# Editing a nanobody against the UPF0102 protein EHM61_19635

The target, UPF0102 protein EHM61_19635 from an Acidobacteriota bacterium, perhaps one domain of it: MVIEETGQVGRFDRVLVRMSQPSLGRWGEWVALRYLRKRGWDIVARNWKGKRGELDLVAYDEDCLVFVEVKTRQLPSLLPPEDQITRTKEMMLDLLISEFTMRYEVFDCPSRLDVIAIETEDWVSYQLRHYIAWETAD

The starting nanobody: QVQLVESGGGLVQPGGSLRLSCVDSRSIISRSTLNWYRQAPGKERELVAALLYGGLTKYADSVKGRFTISRDNAKNTVYLQMRDLKPEDTAVYYCNLNPRRGAGGNPWGQGTQVTVSS

Structure prediction before any mutation:
């Protein structure tokens, strides 16, 4: 299932970008964060660091613990941002999810991996695709 | 229709061994984290063992060194190898899968009874 949104970052976010000068990836995570909050998700963690990487966002969608990978690309680009999710990347995310599960003892909590892909030309306007329950093709 | 079928329980003497099996008809074990829980009469269900992504495992302190969780993806089967069983291990044992897709309930199976008595 894919949810699409076209939007613009708000006036305050534009100020924050100028003040903090984030990477494109961090900017994309801010866009994703606001998108999820607008949909009523409870954010549990941002940039949660494990041994070999980080989980971009961890949130509750009602009773489900959702791990969210955010991929952002500045247009023009030949490839969509979700093409960056390889089998190797998915395996690394699985290890990070397992690390999180072990540390916070959420073994029987329903959980899933979502991907949010974001494209922007100018760090103001964006197109967002939210892939619910991401799996690489077999 | 989701079906988890636990088997391999029984009556065994202290110090004995059993291997529990859990078969899932959805063929999703390779894309799931896997748990064994147990529930003794009058007690809450407790985690016994978990097999997470990347081969990471967790065991309850009371079973560490005696129980081993594993899986066979080709057979869609999760195992709990129990050794050096004690009367305190007497319980109904349940497997539980937490699939990567997460949506929907994770219903419990009927469980398999393990009874350890002299």
């Amino acid at each position: 299932m894919v949810i699409e949104e076209t939007g613009q970052v708000g006036r305050f976010d534009r100020v924050l970008v100028r003040m903090s000068q984030p990477s494109l990836g961090r900017w994309g995570e801010w866009v994703a964060l606001r998108y999820l909050r607008k949909r009523g998700w409870d954010i549990v963690a941002r940039n949660w660091k494990g041994k070999r990487g980080e989980l971009d966002l961890v949130a509750y969608d009602e009773d489900c613990l959702v791990f969210v990978e955010v991929k952002t690309r500045q247009l023009p680009s030949l490839l969509p941002p979700e093409d960056q999710i390889t089998r190797t990347k998915e395996m690394m995310l699985d290890l990070l999810i397992s690390e999180f599960t072990m540390r916070y003892e959420v073994f029987d909590c329903p959980s899933r991996l979502d991907v949010i892909a974001i494209e922007t030309e100018d760090w103001v306007s964006y197109q967002l695709r939210h892939y619910i329950a991401w799996e690489t093709a077999d | 229709q989701v079906q988890l079928v636990e088997s391999g329980g029984g009556l065994v003497q202290p110090g004995g061994s059993l291997r529990l099996s859990c078969v899932d008809s959805r063929s999703i074990i390779s894309r799931s984290t896997l748990n064994w829980y147990r529930q003794a009469p009058g007690k809450e269900r407790e985690l016994v063992a978990a097999l997470l992504y990347g081969g990471l495992t967790k065991y309850a302190d009371s079973v560490k060194g005696r129980f081993t969780i594993s899986r066979d993806n080709a057979k869609n089967t999760v195992y709990l190898q129990m050794r050096d069983l004690k009367p305190e291990d007497t319980a109904v044992y349940y497997c539980n899968l937490n699939p990567r897709r997460g949506a929907g309930g994770n219903p419990w199976g009927q469980g398999t009874q393990v009874t350890v008595s002299s």

The site took in a helical stretch of the target from D94 to M102, the loop from F107 to P110, the strand residues S111 and R112, and A133 and E135 near the C-terminus. Residues are numbered sequentially along each chain, without an antibody numbering scheme. Every structure and every shift in binding described here was computed, and none was measured.

## Round 1: L52Q, N96S and N98D

The trio L52Q, N96S and N98D is worth a look, because it sharply impaired predicted binding. In the starting design, L52 in CDR2 lay against the target's S98, M102 and F107. In CDR3, N98 hydrogen-bonded to the target backbone at F107, C109 and S111, while N96 only grazed the target's D108.

The variant could not be placed reliably. Glutamine brings a polar group to a greasy patch, and aspartate cannot donate hydrogen bonds as asparagine does, so either may have hurt. The starting design remained the running best.

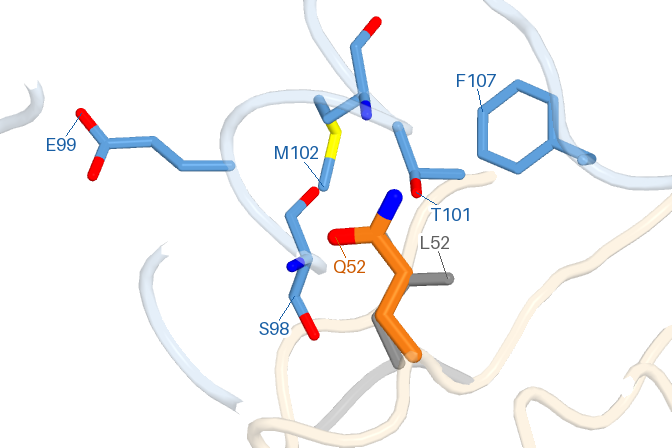
L52Q laid onto the earlier design's pose, with the old side chain in gray, the new one in orange, and the target's S98, T101, M102 and F107 in blue. Here and below, any dashes link polar atoms that lie close in one sampled model; the text goes by what most predictions agree on, which may be fewer bonds.

## Round 2: N35V, Y53D and R101D

When N35V, Y53D and R101D were introduced, predicted binding weakened greatly, and no dependable pose emerged. N35 had hydrogen-bonded to the backbone of the target's F107, Y53 had rested on the target's D94 and I97, and R101 had formed a salt bridge with the target's E135.

Both new aspartates replaced residues that faced acidic side chains, making charge repulsion a plausible cause. None of the changes was kept.

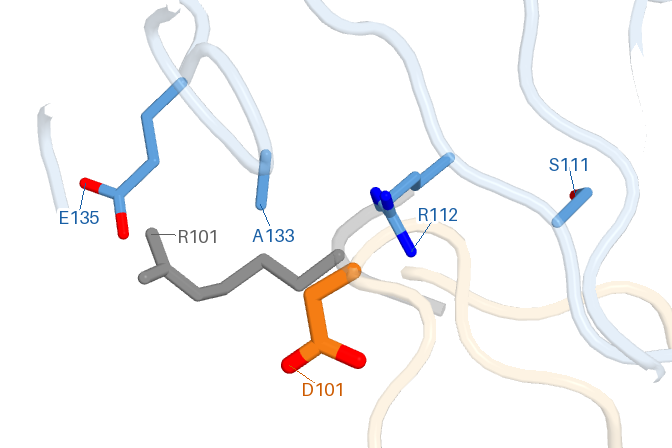
R101D beside the target's S111, R112, A133 and E135.

## Round 3: L52W and L56V

The predicted effect of L52W and L56V on binding was strongly detrimental. Both CDR2 leucines had touched the target's M102, with L52 also reaching S98 and F107.

Here too the pose was uncertain. Both replacements are hydrophobic, which suggests that shape mattered: tryptophan may have crowded the patch, or the shorter valine may have fitted it poorly. The leucines stayed.

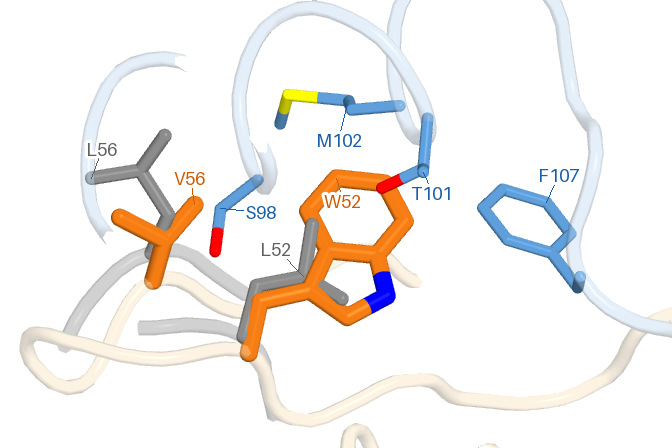
L52W and L56V with the target's S98, T101, M102 and F107.

## Round 4: R101G and G105R

R101G with G105R deserves attention, because the pair improved modelled binding. The binder's R101 had lain along the target's A133 and E135, pairing with the latter's charge, whereas glycine only brushed R112 and A133. At position 105, which had made no lasting contact, the new arginine just reached the target's D63.

Elsewhere, the binder's N98 lost its hydrogen bond to the target's C109, and R100 lost its salt bridge to the target's E90. These contacts do not explain the gain, though glycine may have let CDR3 settle more comfortably. This became the running best.

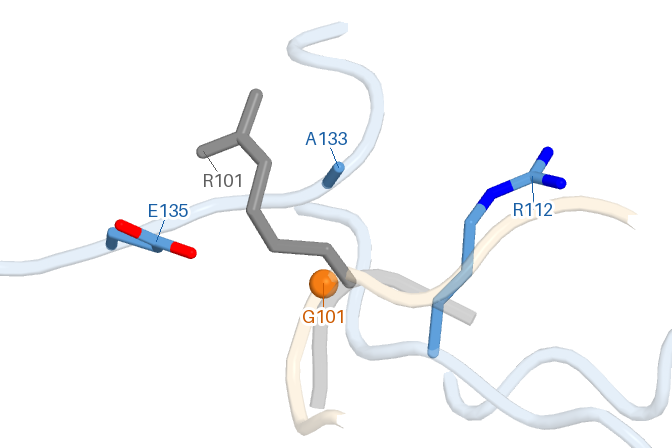
R101G near the target's R112, A133 and E135.

## Round 5: I28L, G101R and R105G

With I28L, G101R and R105G in the binder, predicted binding weakened. Position 28 in CDR1 made no sustained contact before or after. The restored R101 regained its salt bridge to the target's E135, G105 grazed the target's P110, and N98 recovered its bond to the target's C109.

However, the binder's Y53 came away from the target's I97, and L56 from M102. Recovering polar contacts in CDR3 apparently did not make up for looser CDR2 packing. The round 4 design held its place.

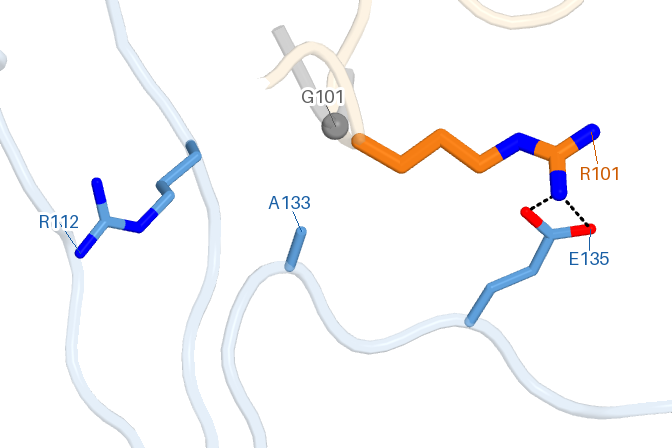
G101R near the target's R112, A133 and E135.

## Round 6: L56I, K58G and G102S

The computed effect of L56I, K58G and G102S was a large drop in binding. The binder's L56 had covered the target's S98 and M102, K58 had leaned on F107, and G102 had sat lightly against C64, S111 and R112.

No trustworthy pose remained to inspect. Removing lysine's long side chain could have uncovered the target's F107, while the other changes may have disturbed a close fit. All three were dropped.

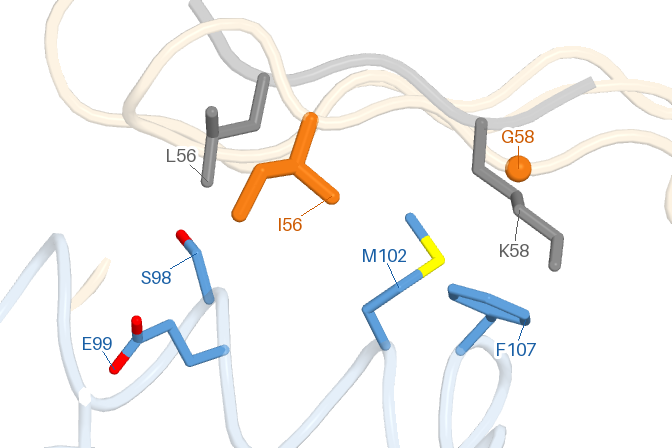
L56I and K58G with the target's S98, E99, M102 and F107.

## Round 7: T33I and R100K

T33I and R100K merit a look, because together they strengthened predicted binding. T33 in CDR1 had had no regular partner, but isoleucine packed against the target's T101. Lysine at binder position 100 kept the salt bridge that arginine had made with the target's D94.

The binder's L56 also picked up the target's L95, R105 settled on P110, and N98 regained its bond to C109. Added nonpolar contact with the charge pair preserved is a reasonable explanation, although neither change was tested alone. Both went into the running best.

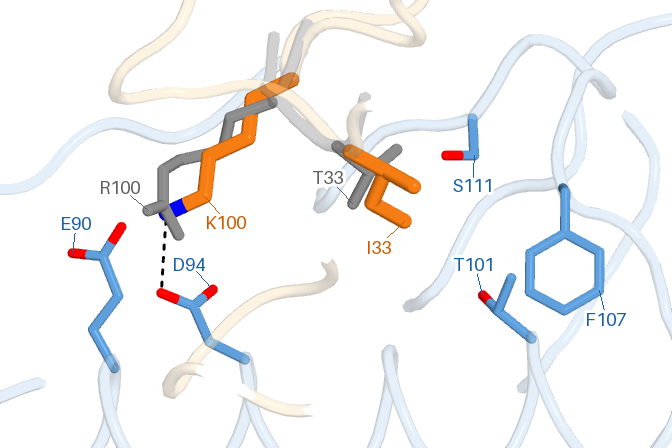
R100K and T33I with the target's E90, D94, T101, F107 and S111.

## Round 8: R31T, N35L and K100R

Once R31T, N35L and K100R were introduced, modelled binding improved. Position 31 stayed clear of the interface. At position 35, leucine traded asparagine's hydrogen bond to the backbone of the target's F107 for packing against that residue, a natural match for an aromatic neighbor.

Arginine at position 100 now bridged to the target's E135 as well as D94, as its broad charged tip allows, and the framework residue Y37 gained a hydrogen bond to the target's D108. The credit could not be divided, and all three changes were carried forward as the new running best.

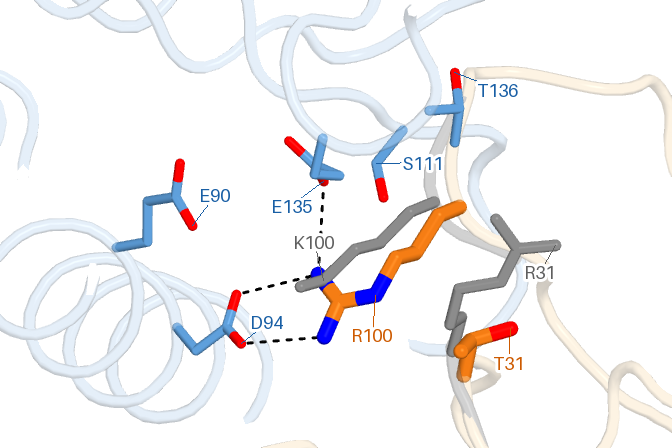
K100R and R31T with the target's E90, D94, S111, E135 and T136.

## Round 9: L56Y, R100E and G102Q

The effect of L56Y, R100E and G102Q on predicted binding was severely detrimental, and the variant had no convincing pose. R100E reversed the charge facing the target's D94 and E135, probably turning attraction into repulsion.

The other changes added bulk where L56 had met the target's L95 and M102, and where the binder's G102 had made a backbone-to-backbone hydrogen bond with the target's S111. The running best was unchanged.

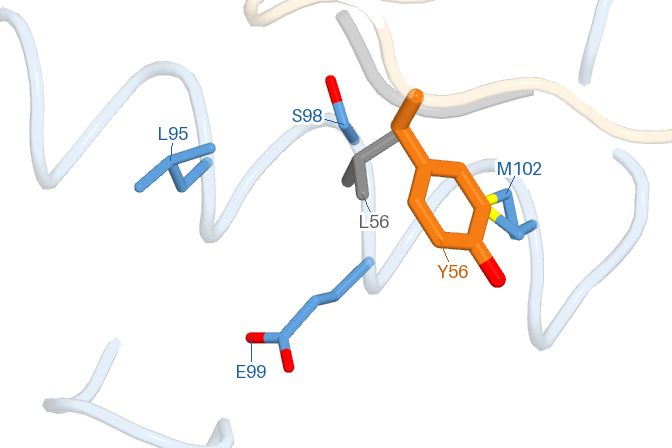
L56Y laid onto the earlier design's pose, with the target's L95, S98, E99 and M102.

## Round 10: I29V and L56I

The pairing of I29V and L56I is instructive, because it greatly impaired computed binding. Position 29 had no persistent contact in either form. Isoleucine at 56 still touched the target's M102 but no longer L95, while the binder's Y37 lost its bond to the target's D108 and L52 lost contact with the target's T101.

Isoleucine branches closer to the backbone than leucine, which may have shifted CDR2, though an indirect effect of I29V cannot be excluded. Neither was kept.

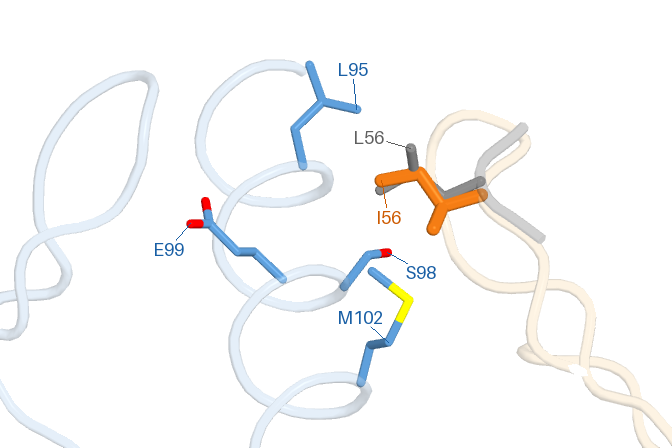
L56I against the target's L95, S98, E99 and M102.

## Round 11: I28L and A103G

When I28L and A103G were made, predicted binding stayed about the same. Position 28 remained away from the target, and glycine at 103 skimmed the target's P110 much as alanine had.

Both positions seemed tolerant of these modest swaps, which hints that I28L was not the main problem in round 5. The round 8 design stayed in place.

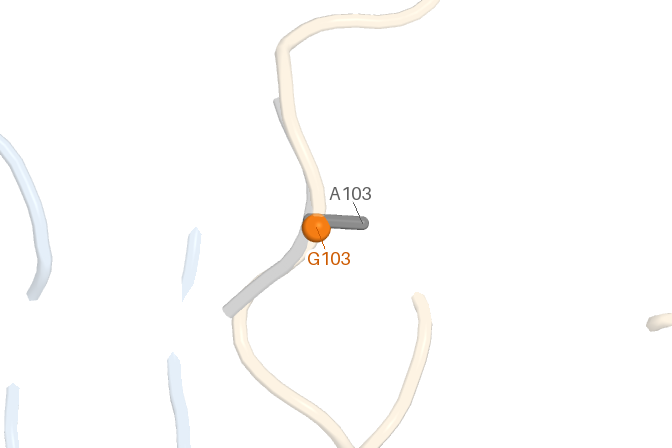
A103G, with no target residue close enough to be drawn.

## Round 12: I33T and G101R

The modelled effect of I33T and G101R on binding was heavily unfavorable. Threonine gave up isoleucine's light contact with the target's T101. Where glycine had made only glancing contacts, arginine formed salt bridges with the target's E90 and D94 and lay against E135. The binder's K58 also paired with the target's E105.

Meanwhile, the binder's L35 and N98 both lost their hold on the target's F107, and Y53 shifted from I97 to L95. As in round 5, new charge pairing seemed to come at the expense of fit elsewhere. The variant was set aside.

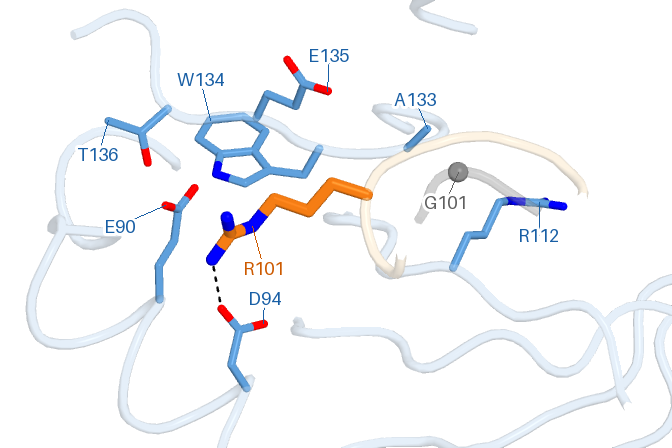
G101R among the target's E90, D94, R112, A133, W134, E135 and T136.

## Round 13: T57I and G102Y

T57I with G102Y is worth examining, because it cut predicted binding steeply. Position 57 only grazed the target's M102 either way. Tyrosine at binder position 102 hydrogen-bonded to the target's D63 and packed against C64 and P110, but glycine's backbone bond to S111 was gone.

The binder's Y37 also lost the target's D108, and L52 lost the target's M102. The ring may have held CDR3 away from the strand that glycine could approach closely. Both changes were discarded.

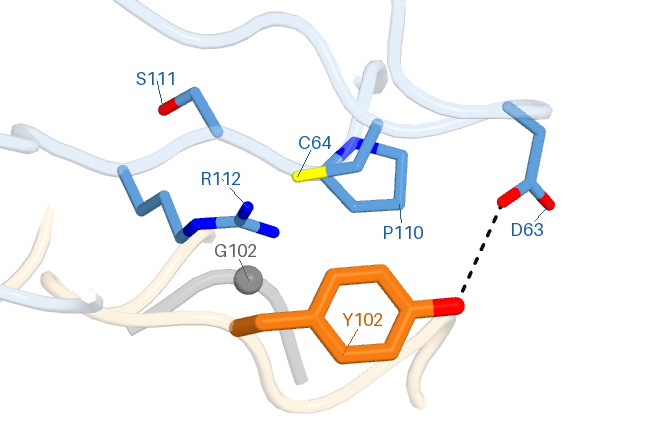
G102Y with the target's D63, C64, P110, S111 and R112.

## Round 14: N98Q and R100K

With N98Q and R100K introduced, computed binding weakened. The longer glutamine kept the backbone bond to the target's C109, exchanged F107 for V106, and added a bond to S111. Lysine held the target's D94 but let go of E135, while the binder's K58 gained a salt bridge to the target's E105.

Lysine had been part of a predicted gain in round 7, so it was hardly forbidden here. The loss may reflect its missing E135 contact, glutamine's shifted bonding, or both. The running best stood.

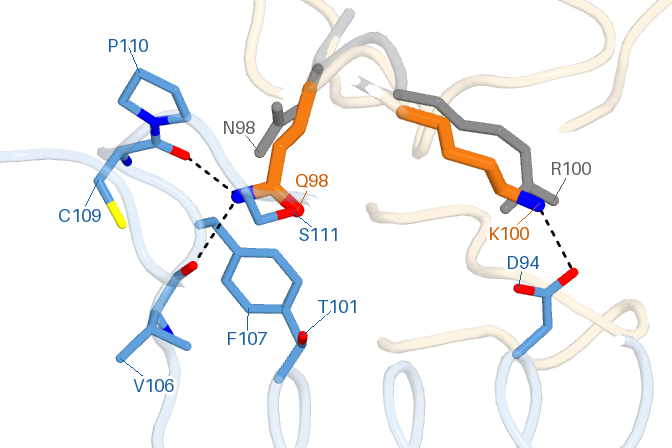
N98Q and R100K with the target's D94, T101, V106, F107, C109, P110 and S111.

## Round 15: L56W and G101N

The predicted effect of L56W and G101N on binding was detrimental. Tryptophan spread over the target's S98, E99 and M102 but missed L95, which leucine had reached. Asparagine went beyond glycine's faint contacts, hydrogen-bonding to the target backbone at L113 and W134 and resting on A133, and the binder's L35 gained contact with the target's D108.

The added contacts do not account for the decline, and neither change was retained.

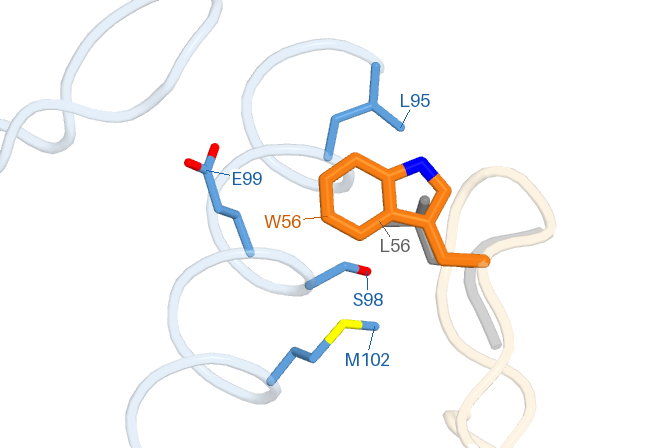
L56W against the target's L95, S98, E99 and M102.

## The final design

The overall best was the round 8 design: QVQLVESGGGLVQPGGSLRLSCVDSRSIISTSILLWYRQAPGKERELVAALLYGGLTKYADSVKGRFTISRDNAKNTVYLQMRDLKPEDTAVYYCNLNPRGGAGRNPWGQGTQVTVSS

It differed from the start by R31T, T33I, N35L, R101G and G105R, with position 100 back at arginine. Its predicted binding was far better than the starting design's, although the modelled interface was only moderately certain.

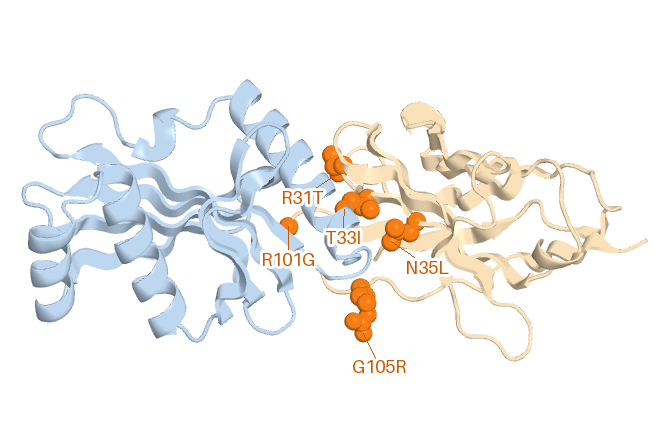
The whole final complex, with the target in pale blue, the binder in pale orange, and side chains that differ from the start as orange spheres.

## What this target wants from a binder

The predictions favor a close nonpolar fit around the target's F107 and the neighboring helix. The binder's L35, L47, A50, L52 and K58 surrounded F107, Y53 rested on the target's D94 and I97, and L56 covered the target's L95 and M102. Leucine looks preferable at 52 and 56, and isoleucine at 33.

On the polar side, they favor Y37 bonding to the target's D108, asparagine at 98 to engage the target's loop backbone, and a positive residue at 100, probably arginine, facing the target's D94 and E135. Glycine suited binder positions 101 and 102, the latter bonding backbone to backbone with the target's S111, and R105 lay against the target's D108.

The predictions argue against acidic residues facing the target's D94 and E135, larger side chains at binder positions 101 and 102, and new salt bridges that cost packing elsewhere. Because every round combined changes, these preferences remain inferences about individual positions.